# Mutations in a nanobody designed against a bacterial ferredoxin

Target, a bacterial ferredoxin: MTYVILGSCVLDTACLDACPVDCIRPRPGDPDFQVAEMLYIDPASCVNCNACREACPIDAIQSERSLPGDMHAYPAINAGYFDHVHE

Starting nanobody, numbered sequentially along the chain: QVQLQESGGGLVQAGGSLRLSCAASERSFIIGSMGWFRQGPGKEREFAAAISLFRGITYYADSVKGRFTISRDNDKNTVYLQMNSLKPDDTAVYYCAARLPYYRGRPETESEYDYWGQGTQVTVSS

Folding the sequences together gives this model.
């Protein structure tokens, strides 16, 4: 179980600076940042420290355990960013 | 699983307007972007317009800028294409397309879309 970013994310990027293992992408310098719909947490790297959730100014980040019922698609969406590659 | 249904096509005189709609049939899917591609007679399918559903950022082909407006209704997974000042060269089958949020490529690129509608015919007469 990890933390997940939800579709309410506004790409504030506070969570990028807060994550001690740097598992959140894209960063502002990445090529796809301009077209990104949200930021994404890599579940393979996340250490469940809650730092990103505390840093997010709009509460767009939740523990997977705490997800509202209609948000259960987001763990797969976060993971898919790191597993899915399009040109 | 996701089915896209276009509507609003038809026959219109040059200078006229049409409004296309595209609705997703499955509300449990999270769609990141939707777009419109068009294929004229004897031509390859080309990008017309797209919109990011989370952020509302719009993208237009140069050939339609200023004449077409894409908009969204996120509550219903529906996008609209308002087509004004139509020209005979706009005659095409217009296809709606959708992609998931985590795709990294430009929304103008056809290969970025996994879900496609059947197309709706727009015919602009002189």
């Amino acid at each position: 179980m990890t933390y997940v970013i939800l579709g309410s994310c506004v790409l504030d990027t506070a969570c990028l600076d807060a994550c001690p293992v740097d598992c959140i992408r894209p960063r502002p310098g990445d090529p796809d940042f301009q077209v990104a719909e949200m930021l994404y947490i890599d579940p393979a790297s996340c250490v469940n420290c809650n730092a990103c959730r505390e840093a997010c100014p709009i509460d767009a980040i939740q523990s997977e355990r705490s997800l509202p019922g209609d948000m259960h698609a987001y763990p797969a969406i976060n993971a898919g960013y790191f597993d899915h590659v399009h040109e | 699983q996701v089915q896209l249904q276009e509507s609003g096509g038809g026959l219109v005189q040059a200078g006229g307007s049409l409004r296309l709609s595209c609705a997703a049939s499955e509300r449990s899917f999270i769609i990141g972007s939707m777009g419109w591609f068009r294929q004229g007679p004897g031509k390859e399918r080309e990008f017309a317009a797209a919109i990011s559903l989370f952020r509302g950022i719009t993208y237009y082909a140069d050939s339609v800028k200023g004449r077409f407006t894409i908009s969204r209704d996120n509550d219903k997974n529906t996008v609209y294409l308002q087509m004004n000042s139509l020209k005979p060269d706009d005659t095409a089958v217009y296809y709606c397309a959708a992609r998931l949020p985590y795709y990294r490529g430009r929304p103008e690129t056809e290969s970025e879309y996994d879900y496609w509608g059947q197309g709706t015919q727009v015919t602009v007469s002189s």

All structures and binding outcomes described here were computed rather than measured.

## P101G + Y102F + E112D

The prediction for P101G + Y102F + E112D was that binding fell sharply from the starting design. In the binder's CDR3, P101 had rested against target E37 and I77, Y102 against target Y40, I77, G80, Y81 and H84, and E112 against target H86. The mutant could not be placed reliably, and no single mutation could be blamed.

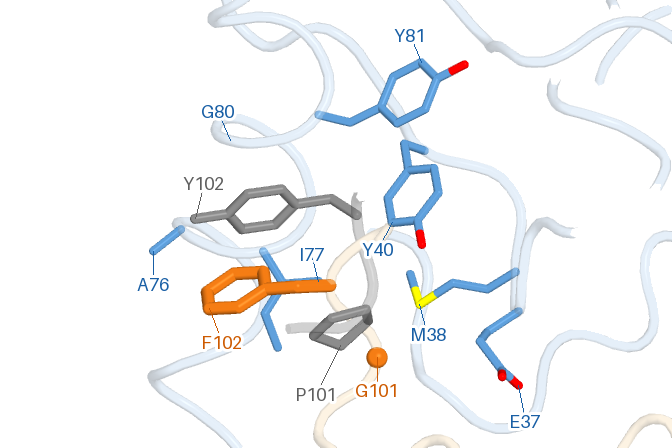
Y102F and P101G near target Y40, I77 and Y81, with old side chains gray, new ones orange and target residues blue. Each close-up shows one of several predicted models, with close polar atoms joined by dashes; a bond that most other predictions lack is treated as absent in the text.

## I30W + F54W + P101M

I30W + F54W + P101M yielded a binder predicted to grip far less firmly than the running best. I30 in CDR1 had contacted target Y74 and I77, and F54 in CDR2 target G7, E37, M38 and Y74. No dependable pose emerged, perhaps because the larger side chains crowded the interface.

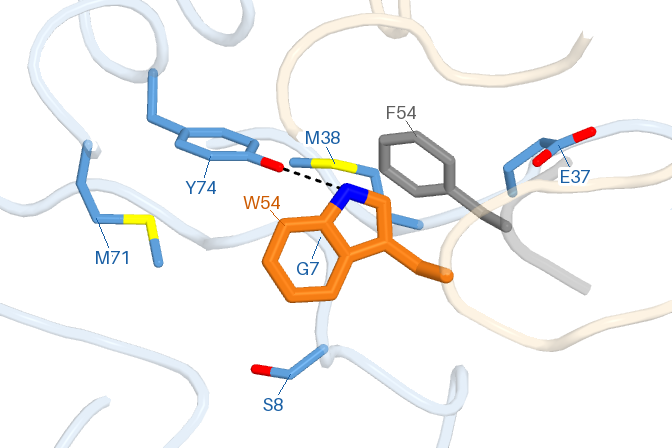
F54W near target G7, E37, M38 and Y74.

## R106E

Under R106E, predicted affinity moved downward. R106 in CDR3 had leaned on target V35, whereas the mutant's placement was uncertain. Reversing the charge may have been unfavorable near this acidic target.

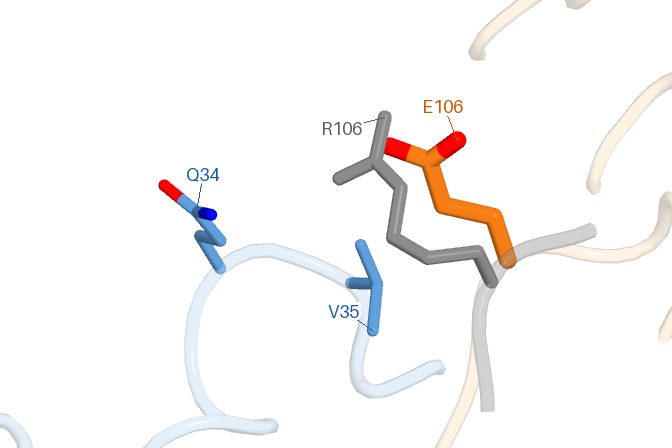
R106E near target Q34 and V35.

## E112D

Taken alone, E112D was predicted to bind about as tightly as the running best. The shorter acid only grazed target H86. Binder G105 gained a backbone hydrogen bond to target D32, while some packing elsewhere lapsed. The starting design was retained.

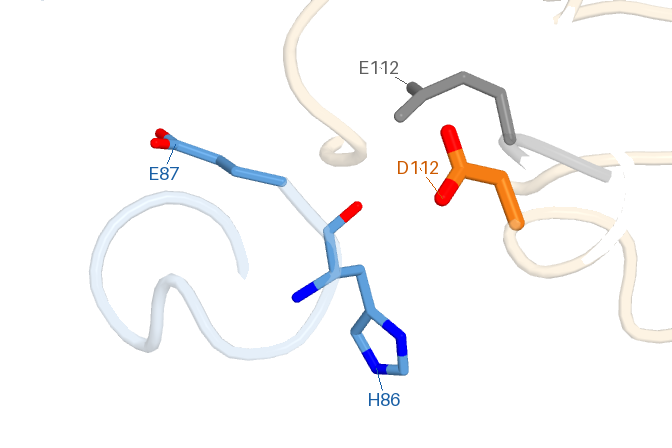
E112D near target H86 and E87.

## I31L + L53R + F54K

Adding I31L + L53R + F54K was expected to make binding tighter. In CDR2, K54 replaced aromatic packing with hydrogen bonds to the target backbone at G7 and C9, whose carbonyls could suit a lysine's amine. L53 had only brushed target E37, whereas R53 bonded to it through the main chain. Position 31 in CDR1 made no lasting contact either way.

Binder F29 gained packing against target M71 and Y74, although binder S33 lost its hydrogen bond to target E37. The mutations could not be credited separately, and all were carried into the new running best.

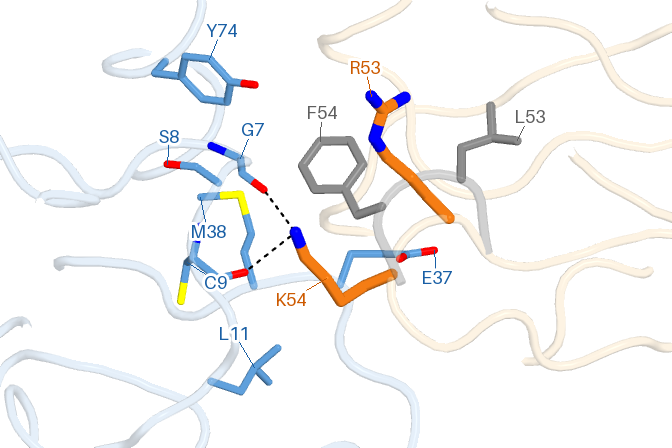
F54K and L53R near target G7, C9 and E37.

## P101I

Introduced into this binder, P101I severely compromised predicted affinity. P101 had packed against target E37 and I77, with a backbone hydrogen bond to target Y40. The mutant had no trustworthy pose, suggesting that proline's compact, rigid ring mattered more than hydrophobicity.

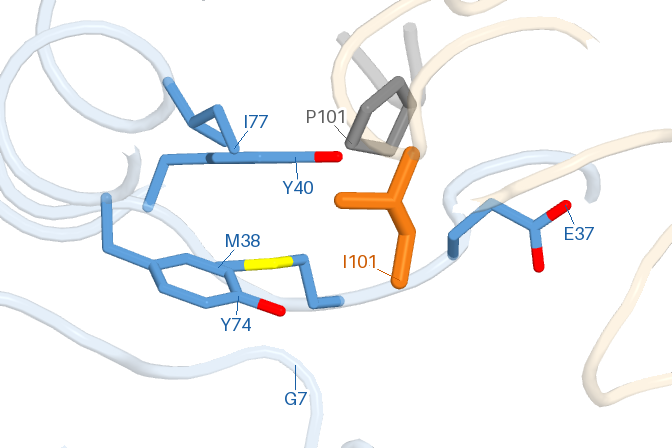
P101I near target E37, Y40 and I77.

## I30V + I57M + Y102K

The computed call for I30V + I57M + Y102K was a steep drop in binding. I30 had contacted target Y74, I57 in CDR2 target V35, and Y102 a largely nonpolar target patch. The mutant's position was unresolved, leaving the individual effects unclear.

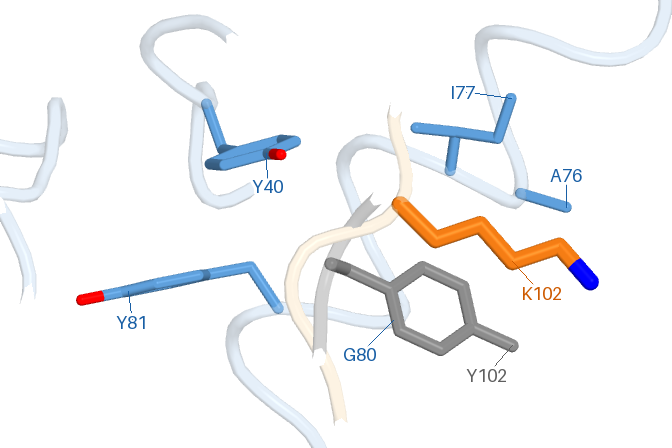
Y102K near target Y40, I77 and Y81.

## Y102K

Y102K alone yielded a binder modelled to hold the target far less firmly. Tyrosine had spanned target Y40, I77, G80 and Y81, but lysine retained only I77, and neighboring P101 lost its packing. A new salt bridge from binder R27 to target D70 did not compensate. This lysine could therefore have accounted for the preceding loss.

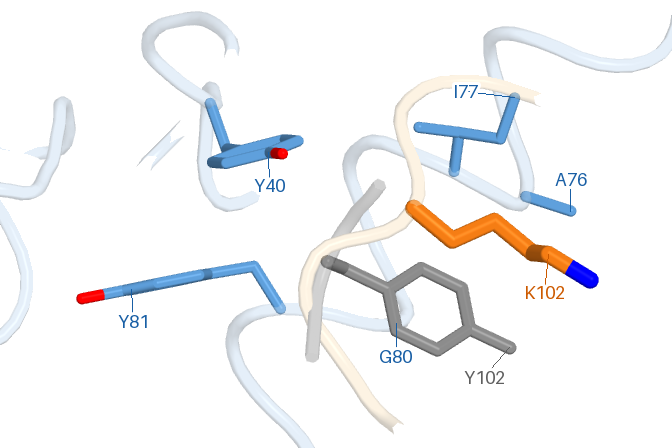
Y102K near target Y40, I77, G80 and Y81.

## Y102R

Under Y102R, computed affinity fell steeply, and no reliable complex was obtained. Arginine's flat but charged tip was apparently no substitute for a ring against target Y40, I77 and Y81.

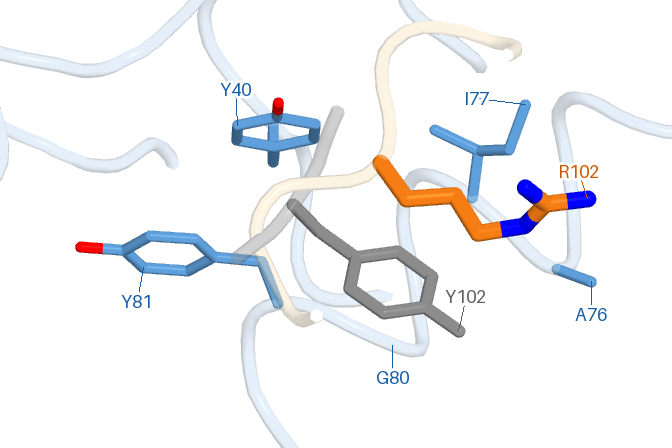
Y102R near target Y40, I77 and Y81.

## I57R + Y102E + Y103T

The I57R + Y102E + Y103T mutant was predicted to bind far less tightly than the running best. I57 had contacted target V35, and Y103 in CDR3 had skimmed target H86. The pose became uncertain, plausibly because a charge again replaced the Y102 ring, though the other mutations may have contributed.

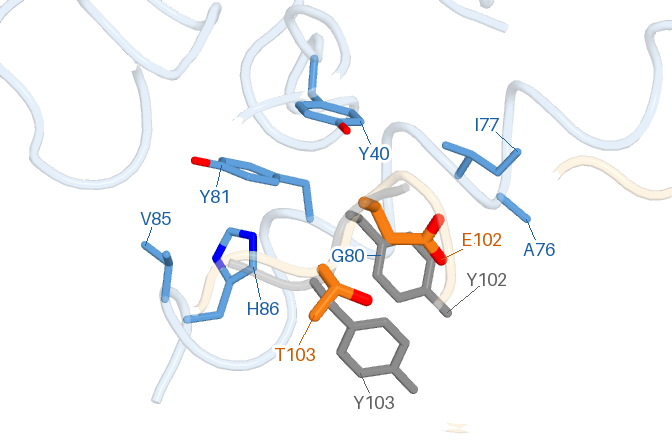
Y102E and Y103T near target Y40, Y81 and H86.

## R104T

Adding R104T was expected to make binding little different. R104 in CDR3 had contacted target D32, Y81 and E87, hydrogen bonding to the Y81 backbone. Threonine kept only D32 but hydrogen bonded to it, possibly an even exchange. R104 was retained.

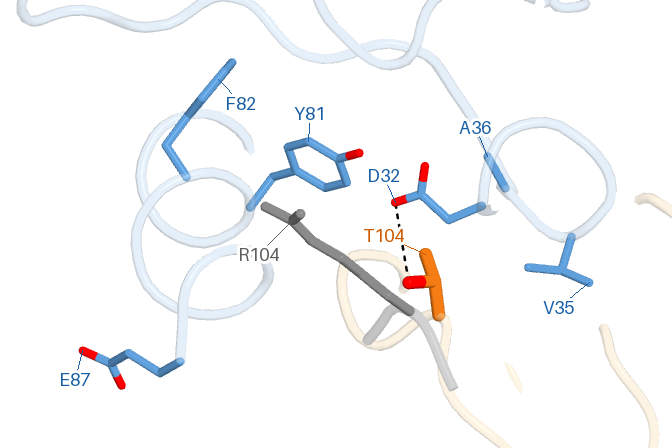
R104T near target D32, Y81 and E87.

## E112D with I31L + L53R + F54K

Introduced into the running best, E112D greatly improved predicted affinity and was carried forward. Neither E112 nor D112 steadily touched the target. Binder R104 lost packing against target D32 and gained a main-chain hydrogen bond with target H86. The shorter acid may have altered how CDR3 settled, but the contacts explained neither the size of the gain nor its absence in the starting design.

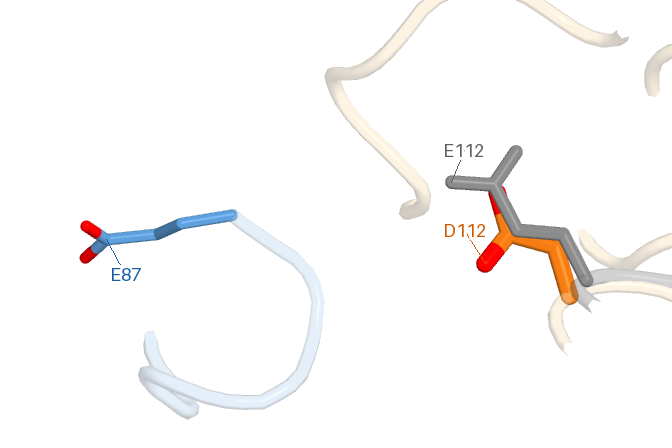
E112D near target E87.

## Y103W

The prediction for Y103W was that binding dropped sharply. Y103 had rested on target H86, whereas tryptophan lay against target D32, V35, A36, Y40 and Y81. The pose shifted, and binder F29 lost target D70 and Y74. The larger ring seemed to gain its contacts at the expense of the overall fit.

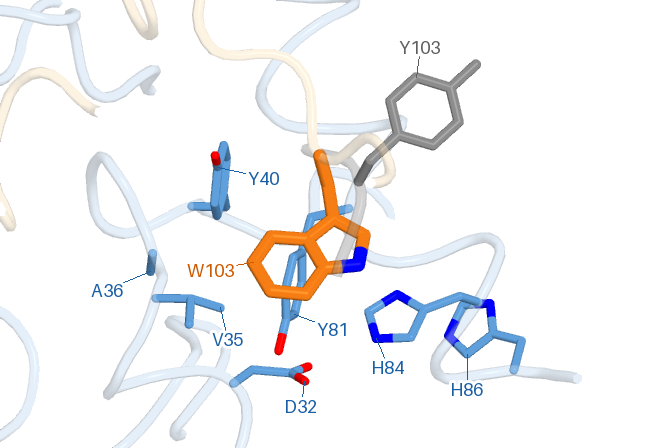
Y103W near target D32, Y40, Y81 and H86.

## K54S + Y59F + R104Q

K54S + Y59F + R104Q yielded a binder expected to grip far less firmly. S54 bonded to target E37 but did not reach G7 or C9. Q104 packed against target D32, Y81 and H84, lacking arginine's hydrogen bonds and its salt bridge to target E87. In CDR2, Y59F removed a faint contact with target V35. The lost basic side chains were plausible causes, but neither mutation was isolated.

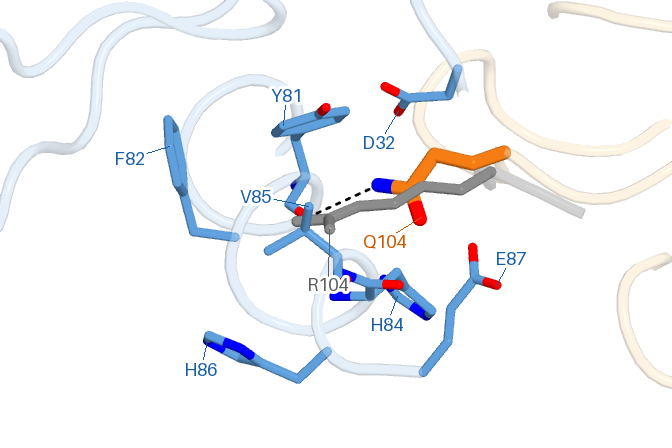
R104Q near target D32, Y81, H86 and E87.

## S52R + P101V + R104L

Under S52R + P101V + R104L, modelled affinity moved far downward. In CDR2, S52 had grazed target E37, while R52 lay against target V35. V101 kept the backbone bond to target Y40 but exchanged E37 packing for M38. L104 contacted target D32, A36 and Y81 without arginine's polar bonds. Any of these changes could have contributed.

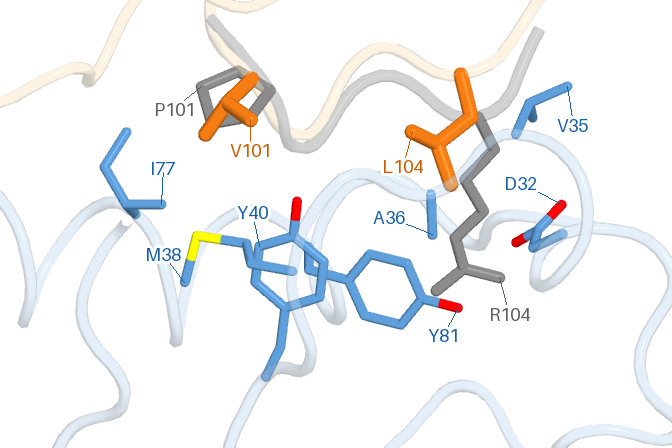
R104L and P101V near target D32, M38, Y40 and Y81.

## S52A

Taken alone, S52A was predicted to bind about as tightly as the running best, and was not kept. Both side chains only skimmed target E37, suggesting that the serine hydroxyl contributed little here.

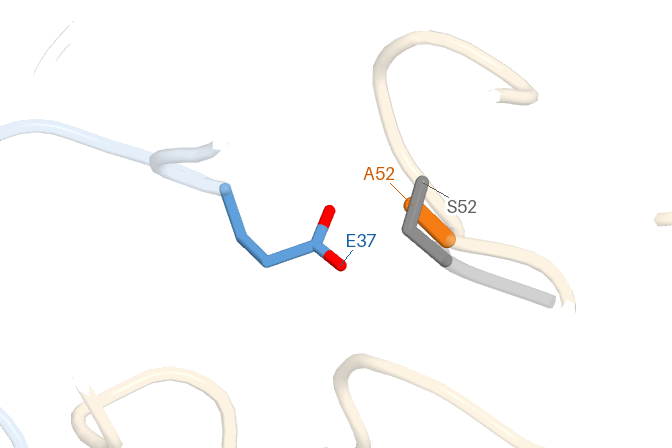
S52A near target E37.

## G32Y + Y59F + Y103M

Adding G32Y + Y59F + Y103M was expected to make binding much weaker. G32 in CDR1 had lightly touched target E37, Y59 had brushed target V35, and Y103 had packed against target H86. No convincing pose was found. A ring in place of glycine may have been too bulky, though this was not tested alone.

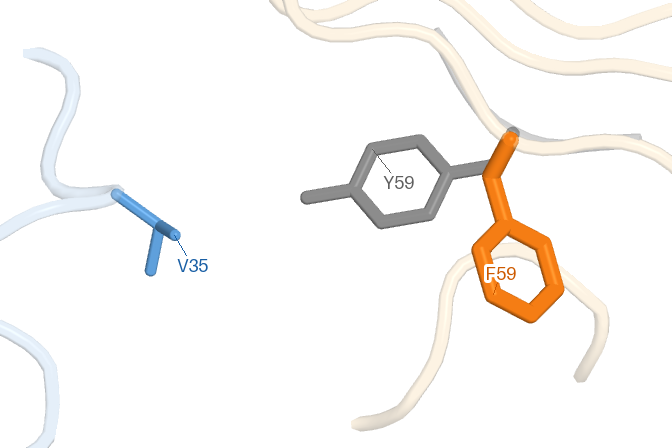
Y59F near target V35, with the mutant laid onto the earlier design's pose.

## S52T

Introduced into the binder, S52T roughly conserved predicted affinity and was not adopted. Like serine, threonine made only marginal contact with target E37, so this position appeared to tolerate several small side chains.

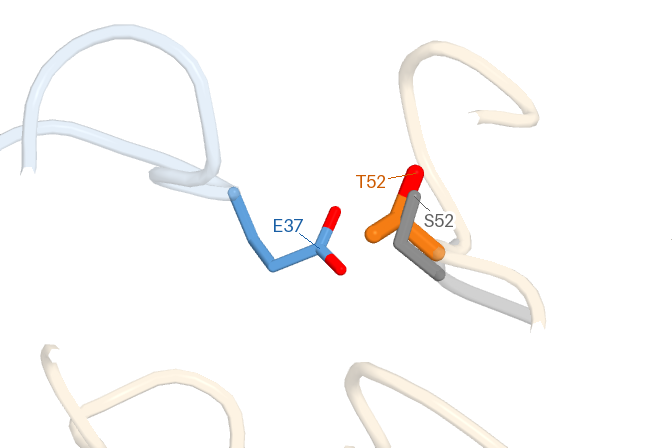
S52T near target E37.

## The final design and what the predictions favored

The best design carried I31L + L53R + F54K + E112D. It was predicted to bind far better than the starting nanobody, with a confidently modelled interface.

Final sequence: QVQLQESGGGLVQAGGSLRLSCAASERSFILGSMGWFRQGPGKEREFAAAISRKRGITYYADSVKGRFTISRDNDKNTVYLQMNSLKPDDTAVYYCAARLPYYRGRPETESDYDYWGQGTQVTVSS

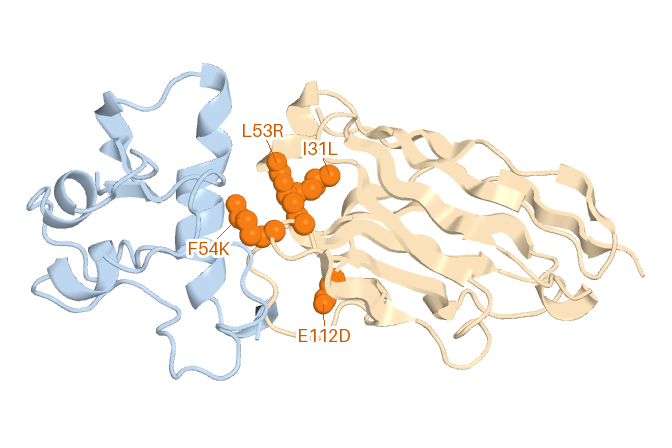
The final complex, with the target pale blue, the binder pale orange and side chains that differ from the start as orange spheres.

The predictions most clearly favored proline at binder position 101 and tyrosine at 102, against target Y40 and the helical surface around I77 and Y81. Every mutant altering either position fared far worse, with isolated evidence against isoleucine at 101 and positive charge at 102. At 103, tyrosine against target H86 was preferred to the bulkier tryptophan. Hydrophobic F29 and I30 in CDR1 covered the target helix around Y74.

The target's loops were met mainly by polar contacts. The favored CDR2 had K54 reaching the target backbone at G7 and C9, main-chain bonds from positions 53 and 54 to target E37, and R55 bonding to the target backbone at F33 and Q34. Small side chains sufficed at 52. Binder R104 paired with target E87, although threonine was tolerated before E112D was added. Aspartate was favored at 112 only alongside I31L + L53R + F54K, and glutamate at 106 was disfavored in the starting design.